The target is a blue (type 1) copper domain-containing protein from Emiliania huxleyi.

Target sequence: MATTLDWGFSCNAPAGAFCQEASITVQTCETVKWVARGGHQVVSGIRPNPDGTFASEWLSSGQSFSFKFEEPGEYPFYCPPHANMNAKITVWPA

Starting nanobody, numbered sequentially along the chain: QVQLVESGGGSVQPGGSLRLSCVVSGYSISGFTMGWFRQVPGKGLEWVSGIDARDGLTYYADSVKGRFTISQDNAKNTVYLQMNSLKPEDTAMYYCAAFRIRRSGGGVELYWGKGTQVTVSS

Folding the sequences together gives this model.
Amino acid sequence: MATTLDWGFSCNAPAGAFCQEASITVQTCETVKWVARGGHQVVSGIRPNPDGTFASEWLSSGQSFSFKFEEPGEYPFYCPPHANMNAKITVWPA
Amino acid sequence: QVQLVESGGGSVQPGGSLRLSCVVSGYSISGFTMGWFRQVPGKGLEWVSGIDARDGLTYYADSVKGRFTISQDNAKNTVYLQMNSLKPEDTAMYYCAAFRIRRSGGGVELYWGKGTQVTVSS
């Protein structure tokens, strides 16, 4: 089962905060699919520090990146060149 | 010990409204991600809505977006679910839940209420 989220400039939150638009909740074993709206990258971590959990290549508009969350937790992510693109995935235990 | 007590369930006609409350004792809600789940007998739990008391972000299942509103009152240690435009499909037992990650890298803390029944029928 996959949950789609739009990843683009509608997400507008400074470093240290998370935008409502791209922050979502899923349960363990769900897959999230980021669909780029504009050119972006998905990197897990709190900027500027990647945490190594997931990272996409650069995505052109309409391209996507998927990741299956198998552990409950909180997973922040960002787009490196775009300082206000900060969000998180919250994963509840199933 | 953490306890979660839901209230505010009941029977309403379609299109009606109810407000659920979840009063937490033992710990402050500001340290948790709080959520509402629902269950129809014979089916699994369905996540409905969540609120992260640390940053104020709110989350909704697609089936309830625009109709339900989650909120919190930290002074009363209480989370609310305002349910408007209720449909027969919203009939379920509603559970409040609290979730956080243990800091020492192992496991989660997860607490559940006992539930409150919501019935939407003519």

Every structure and every effect on binding described here comes from computation, not from an experiment.

## Round 1: A pair in CDR2

In which direction does D55->T + L57->S push binding? Sharply downward, the prediction says. In the starting nanobody, our first baseline, D55 forms a salt bridge with target K88, while L57 rests against target F18 and Q20. The variant has no reliable bound structure. Giving up the charge, the hydrophobic surface or both could be responsible.

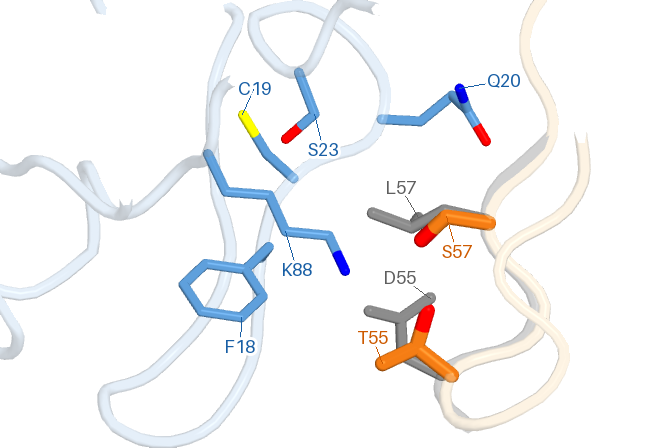
D55->T + L57->S overlaid on the earlier pose, with old side chains gray, new ones orange, and target residues including F18, Q20 and K88 blue. In every panel, a dashed line is a polar contact in that particular model; only those that persist from model to model count as bonds in the text.

## Round 2: Leucine at 99

Does F99->L do anything to binding at all? Yes, it strengthens predicted binding. This CDR3 phenylalanine touches target T90, W92 and P93. Leucine keeps W92 and P93, and the nanobody's I101 now reaches target E74, so a smaller hydrophobic side chain may let the loop settle more comfortably. L99 joins the baseline.

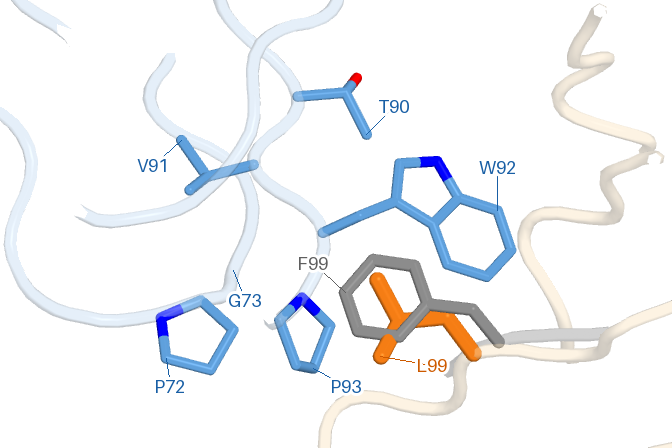
F99->L beside target T90, W92 and P93.

## Round 3: Methionine at 35

Does G35->M give the target a stronger partner than the baseline? No, it is predicted to give a much weaker one. G35, in CDR1, only grazes target W92, and with methionine the complex cannot be placed with confidence. Glycine probably leaves room that the bulky tryptophan needs.

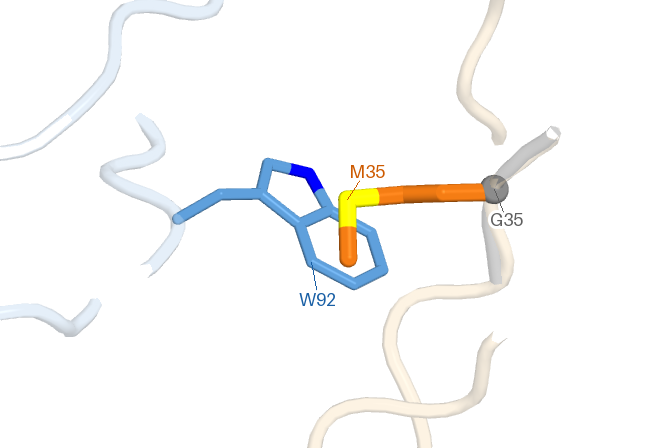
G35->M overlaid on the earlier pose, near target W92.

## Round 4: Valine at 55

Is D55->V a help, a hindrance or neither? A major hindrance to computed binding. Valine cannot reproduce aspartate's salt bridge with target K88, and no convincing binding arrangement emerges. Its short, branched side chain likely offers too little in exchange for the charge.

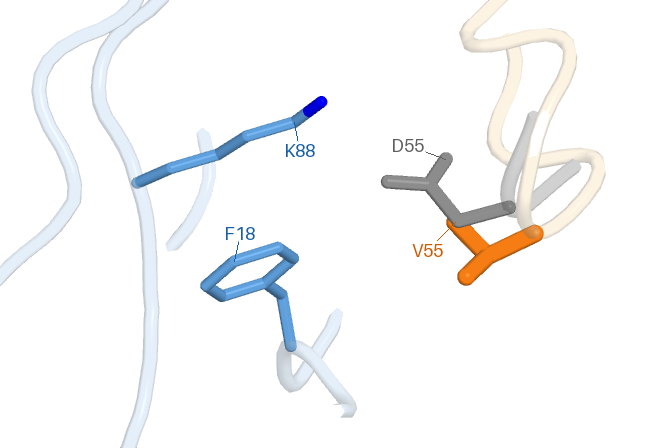
D55->V beside target F18 and K88.

## Round 5: Positions 55 and 110

Could D55->W + L110->V weaken the interaction? Unlikely: it is predicted to strengthen it greatly. W55 trades the salt bridge for packing against target A17, F18 and K88, plus a hydrogen bond to the backbone of target G16. Tryptophan's broad ring and NH group suit both jobs.

In CDR3, V110 keeps leucine's contacts with target W92 and P93. The nanobody's L57 also gains target S23, and its V108 gains target G73. This round cannot divide the credit between the substitutions, and both enter the baseline.

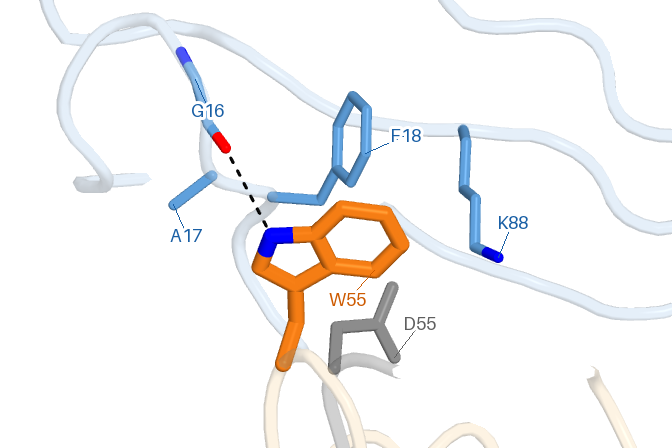
D55->W beside target G16, A17, F18 and K88.

## Round 6: Phenylalanine at 97

Does binding survive A97->F intact? No, modelled binding weakens severely. The small methyl group of A97, in CDR3, sits against target W92. Phenylalanine leaves the docking uncertain, plausibly because its ring crowds that tryptophan.

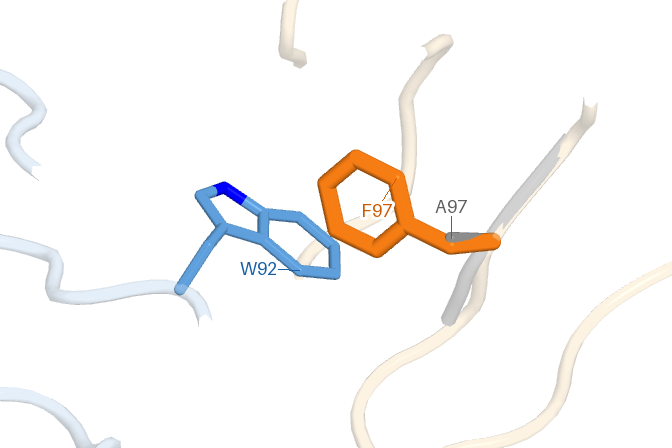
A97->F overlaid on the earlier pose, near target W92.

## Round 7: Positions 33 and 99

Which way does T33->D + L99->A move binding? Steeply down, in the prediction. Baseline T33, in CDR1, hydrogen bonds to target E74, and both T33 and L99 touch target W92. The variant yields no trustworthy complex. Aspartate might repel E74 and alanine might leave a gap beside W92, but their effects cannot be separated.

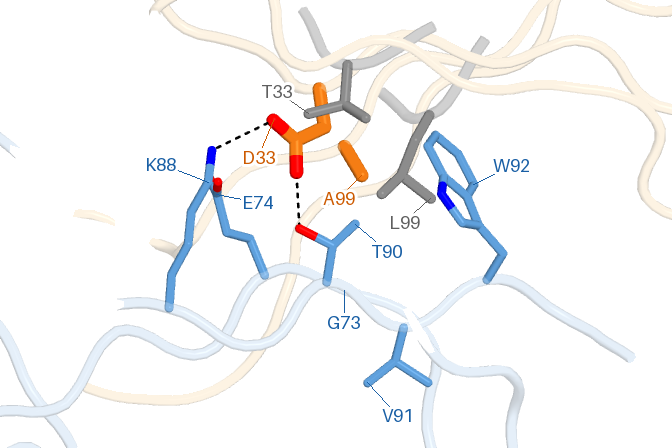
T33->D + L99->A near target E74, T90 and W92.

## Round 8: Leucine at 110

Does V110->L make any difference? Yes, it weakens predicted binding. Both side chains touch target W92 and P93, but with leucine restored, the nanobody's V108 loses target G73 while its L57 picks up target K88. Because W55 stays in place, this shows that V110 makes its own contribution, perhaps by letting CDR3 sit closer.

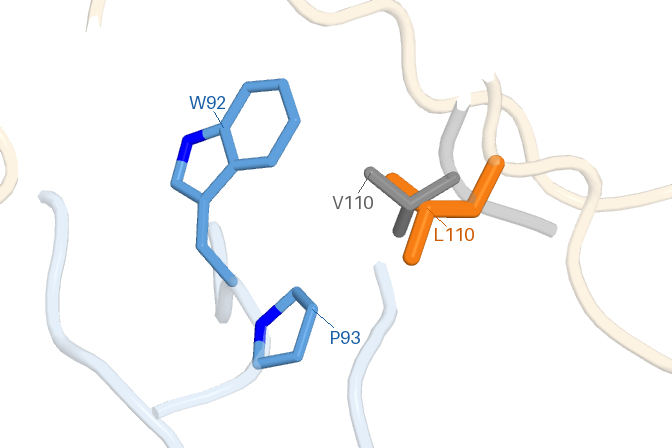
V110->L beside target W92 and P93.

## Round 9: Positions 54 and 108

Does R54->H + V108->Y make a stronger partner? No, a weaker one is expected. R54, in CDR2, forms a salt bridge with target E74, whereas histidine finds no lasting contact. Y108 keeps target P72 and exchanges G73 for P93. Meanwhile, the nanobody's W55 loses its hydrogen bond to target G16, and its V110 leaves target W92. The missing salt bridge is a reasonable suspect, though either substitution could matter.

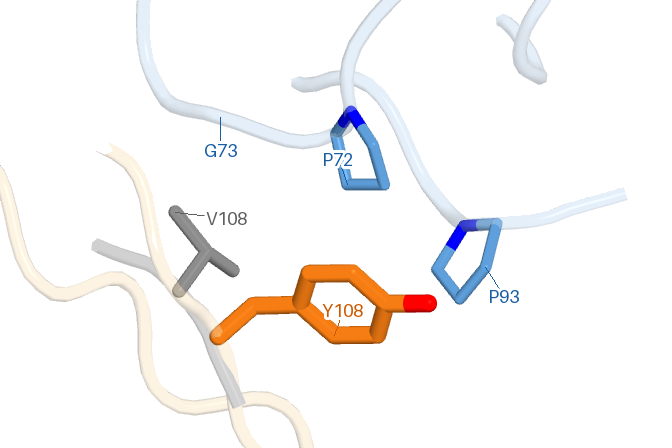
V108->Y beside target P72, G73 and P93.

## Round 10: Positions 59 and 97

What is the verdict on Y59->D + A97->P: help, hindrance or neither? A large predicted hindrance. Y59, in CDR2, lies along target strand residues S23, I24 and T25. Aspartate replaces that broad contact with a hydrogen bond to the T25 backbone. P97 still touches target W92, but proline may strain the nanobody's backbone, so the lost ring is only one possible cause.

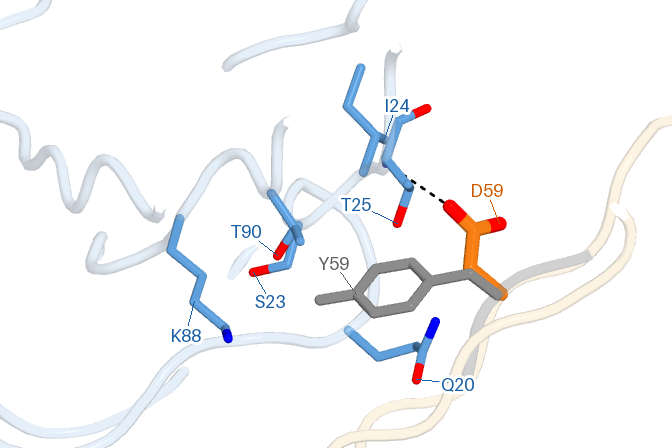
Y59->D beside target S23, I24 and T25.

## Round 11: Isoleucine at 99

Could L99->I loosen the interaction? Yes, and the computed loss is large. Leucine rests on target W92, while the isoleucine variant has no dependable bound structure. Since phenylalanine and leucine both fit here, the trouble may be isoleucine's branch right next to the backbone.

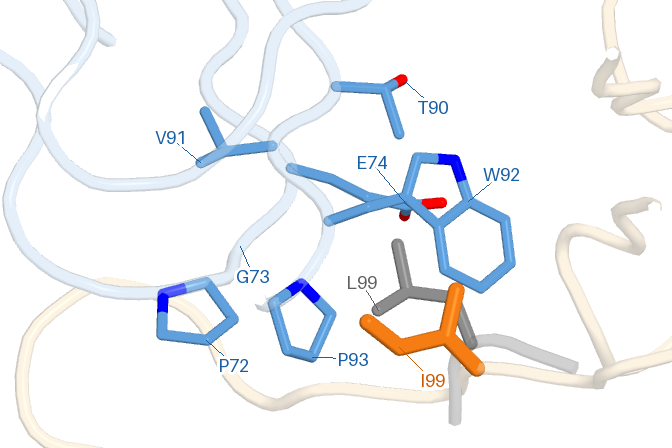
L99->I near target T90, W92 and P93.

## Round 12: Threonine at 55, phenylalanine at 110

Does binding come through W55->T + V110->F intact? No, it is predicted to fall a long way. Threonine is probably too small to cover target A17, F18 and K88 as tryptophan does, and phenylalanine may overfill valine's place beside target W92 and P93. The variant's placement is too uncertain to tell which matters more.

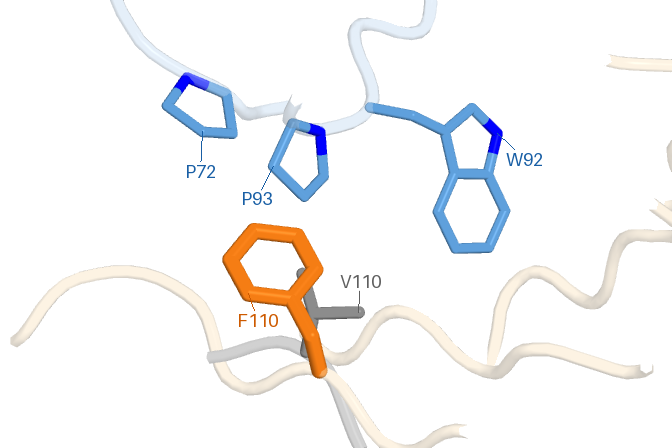
V110->F beside target P72, W92 and P93.

## Round 13: Charges in CDR2

Where does D52->N + R54->D send binding? Far downward, according to the calculation. Baseline D52 pairs with target K88 and R54 with target E74, although each also lies near a like charge. N52 only skims those residues, D54 holds no steady contact, and the nanobody's W55 loses its hydrogen bond to target G16. The complementary charges appear to matter, at least as a pair.

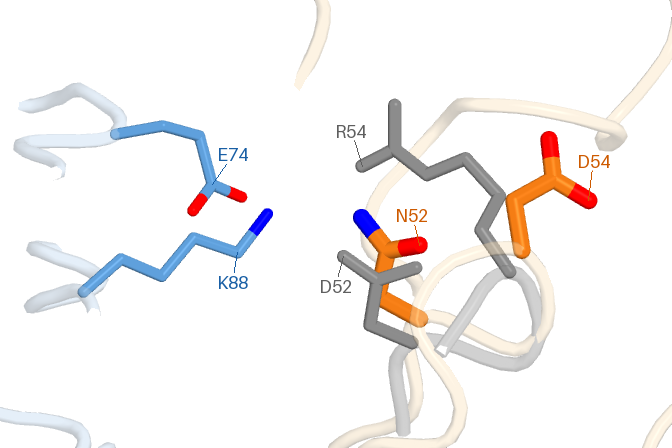
D52->N + R54->D beside target E74 and K88.

## Round 14: Glutamate at 52

Does D52->E affect binding at all? Yes, modelled binding weakens. Glutamate keeps the salt bridge to target K88, packs against K88 and T90, and hydrogen bonds to T90. The nanobody's L57 also gains K88, but its W55 loses target A17 and the hydrogen bond to target G16. The longer side chain may win its contacts at a neighbor's expense.

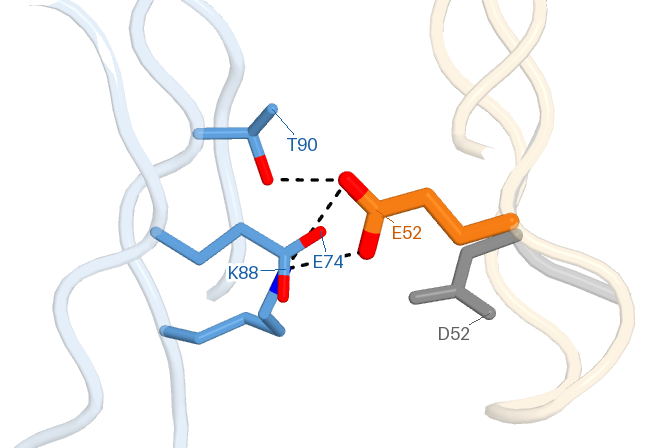
D52->E beside target E74, K88 and T90.

## Round 15: Threonine at 97

Does A97->T offer the target a stronger partner? No, a far weaker one is predicted. Alanine nestles against target W92, but threonine hardly meets it, and the nanobody's V110 loses W92 too. Even a modest addition of bulk and polarity seems to disturb this pocket.

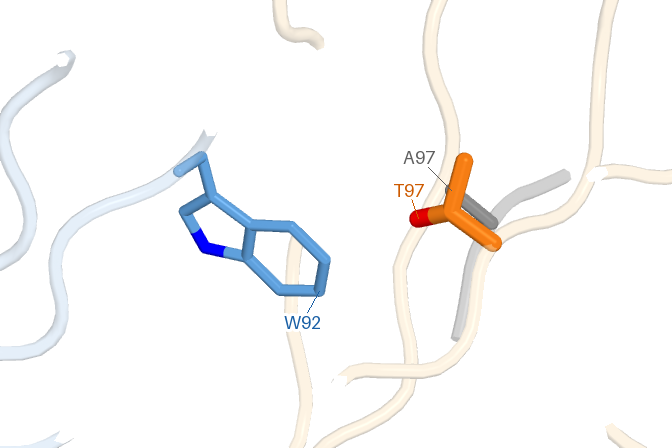
A97->T beside target W92.

## Round 16: Alanine at 108

Does V108->A help, hinder or do neither? Neither, really: predicted binding stays about the same. Valine leans on target P72 and G73, while alanine just brushes them, suggesting that this packing contributes little. The baseline keeps V108.

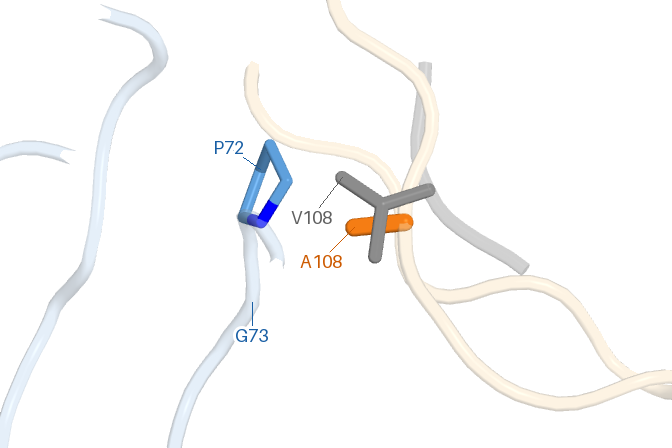
V108->A beside target P72 and G73.

## What this target wants

The best design carries D55->W + F99->L + L110->V. Its interface is modelled with confidence, and it is predicted to bind far better than the starting nanobody.

Final sequence: QVQLVESGGGSVQPGGSLRLSCVVSGYSISGFTMGWFRQVPGKGLEWVSGIDARWGLTYYADSVKGRFTISQDNAKNTVYLQMNSLKPEDTAMYYCAALRIRRSGGGVEVYWGKGTQVTVSS

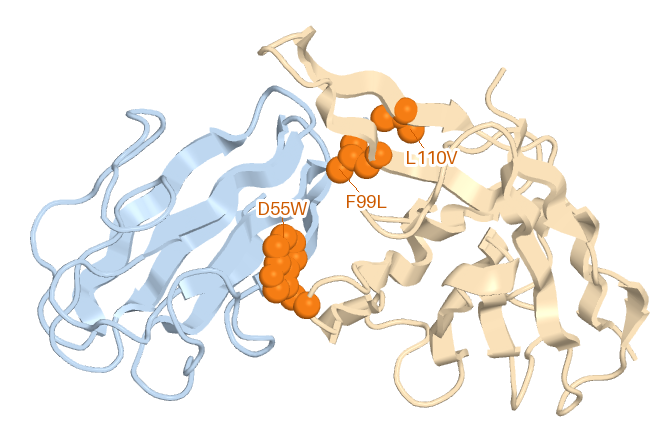
The final complex, with the target pale blue, the nanobody pale orange, and D55->W + F99->L + L110->V as orange spheres.

The predictions favor a closely fitted pocket around target W92, lined by the nanobody's T33, F37, A97, L99 and V110. Among the residues tried, they prefer glycine at nearby position 35, alanine at 97, leucine at 99 and valine at 110. Position 108 is more forgiving and accepts alanine.

In CDR2, they favor tryptophan at 55 to cover target G16 to F18 and K88, with D52 and R54 matching the charges of target K88 and E74. Y59 supplies an aromatic face along target S23 to T25, although the evidence for R54 and Y59 comes from paired substitutions.

They argue against extra bulk at 35, 97 or 110, isoleucine at 99, a short branched residue at 55 and a longer acid at 52.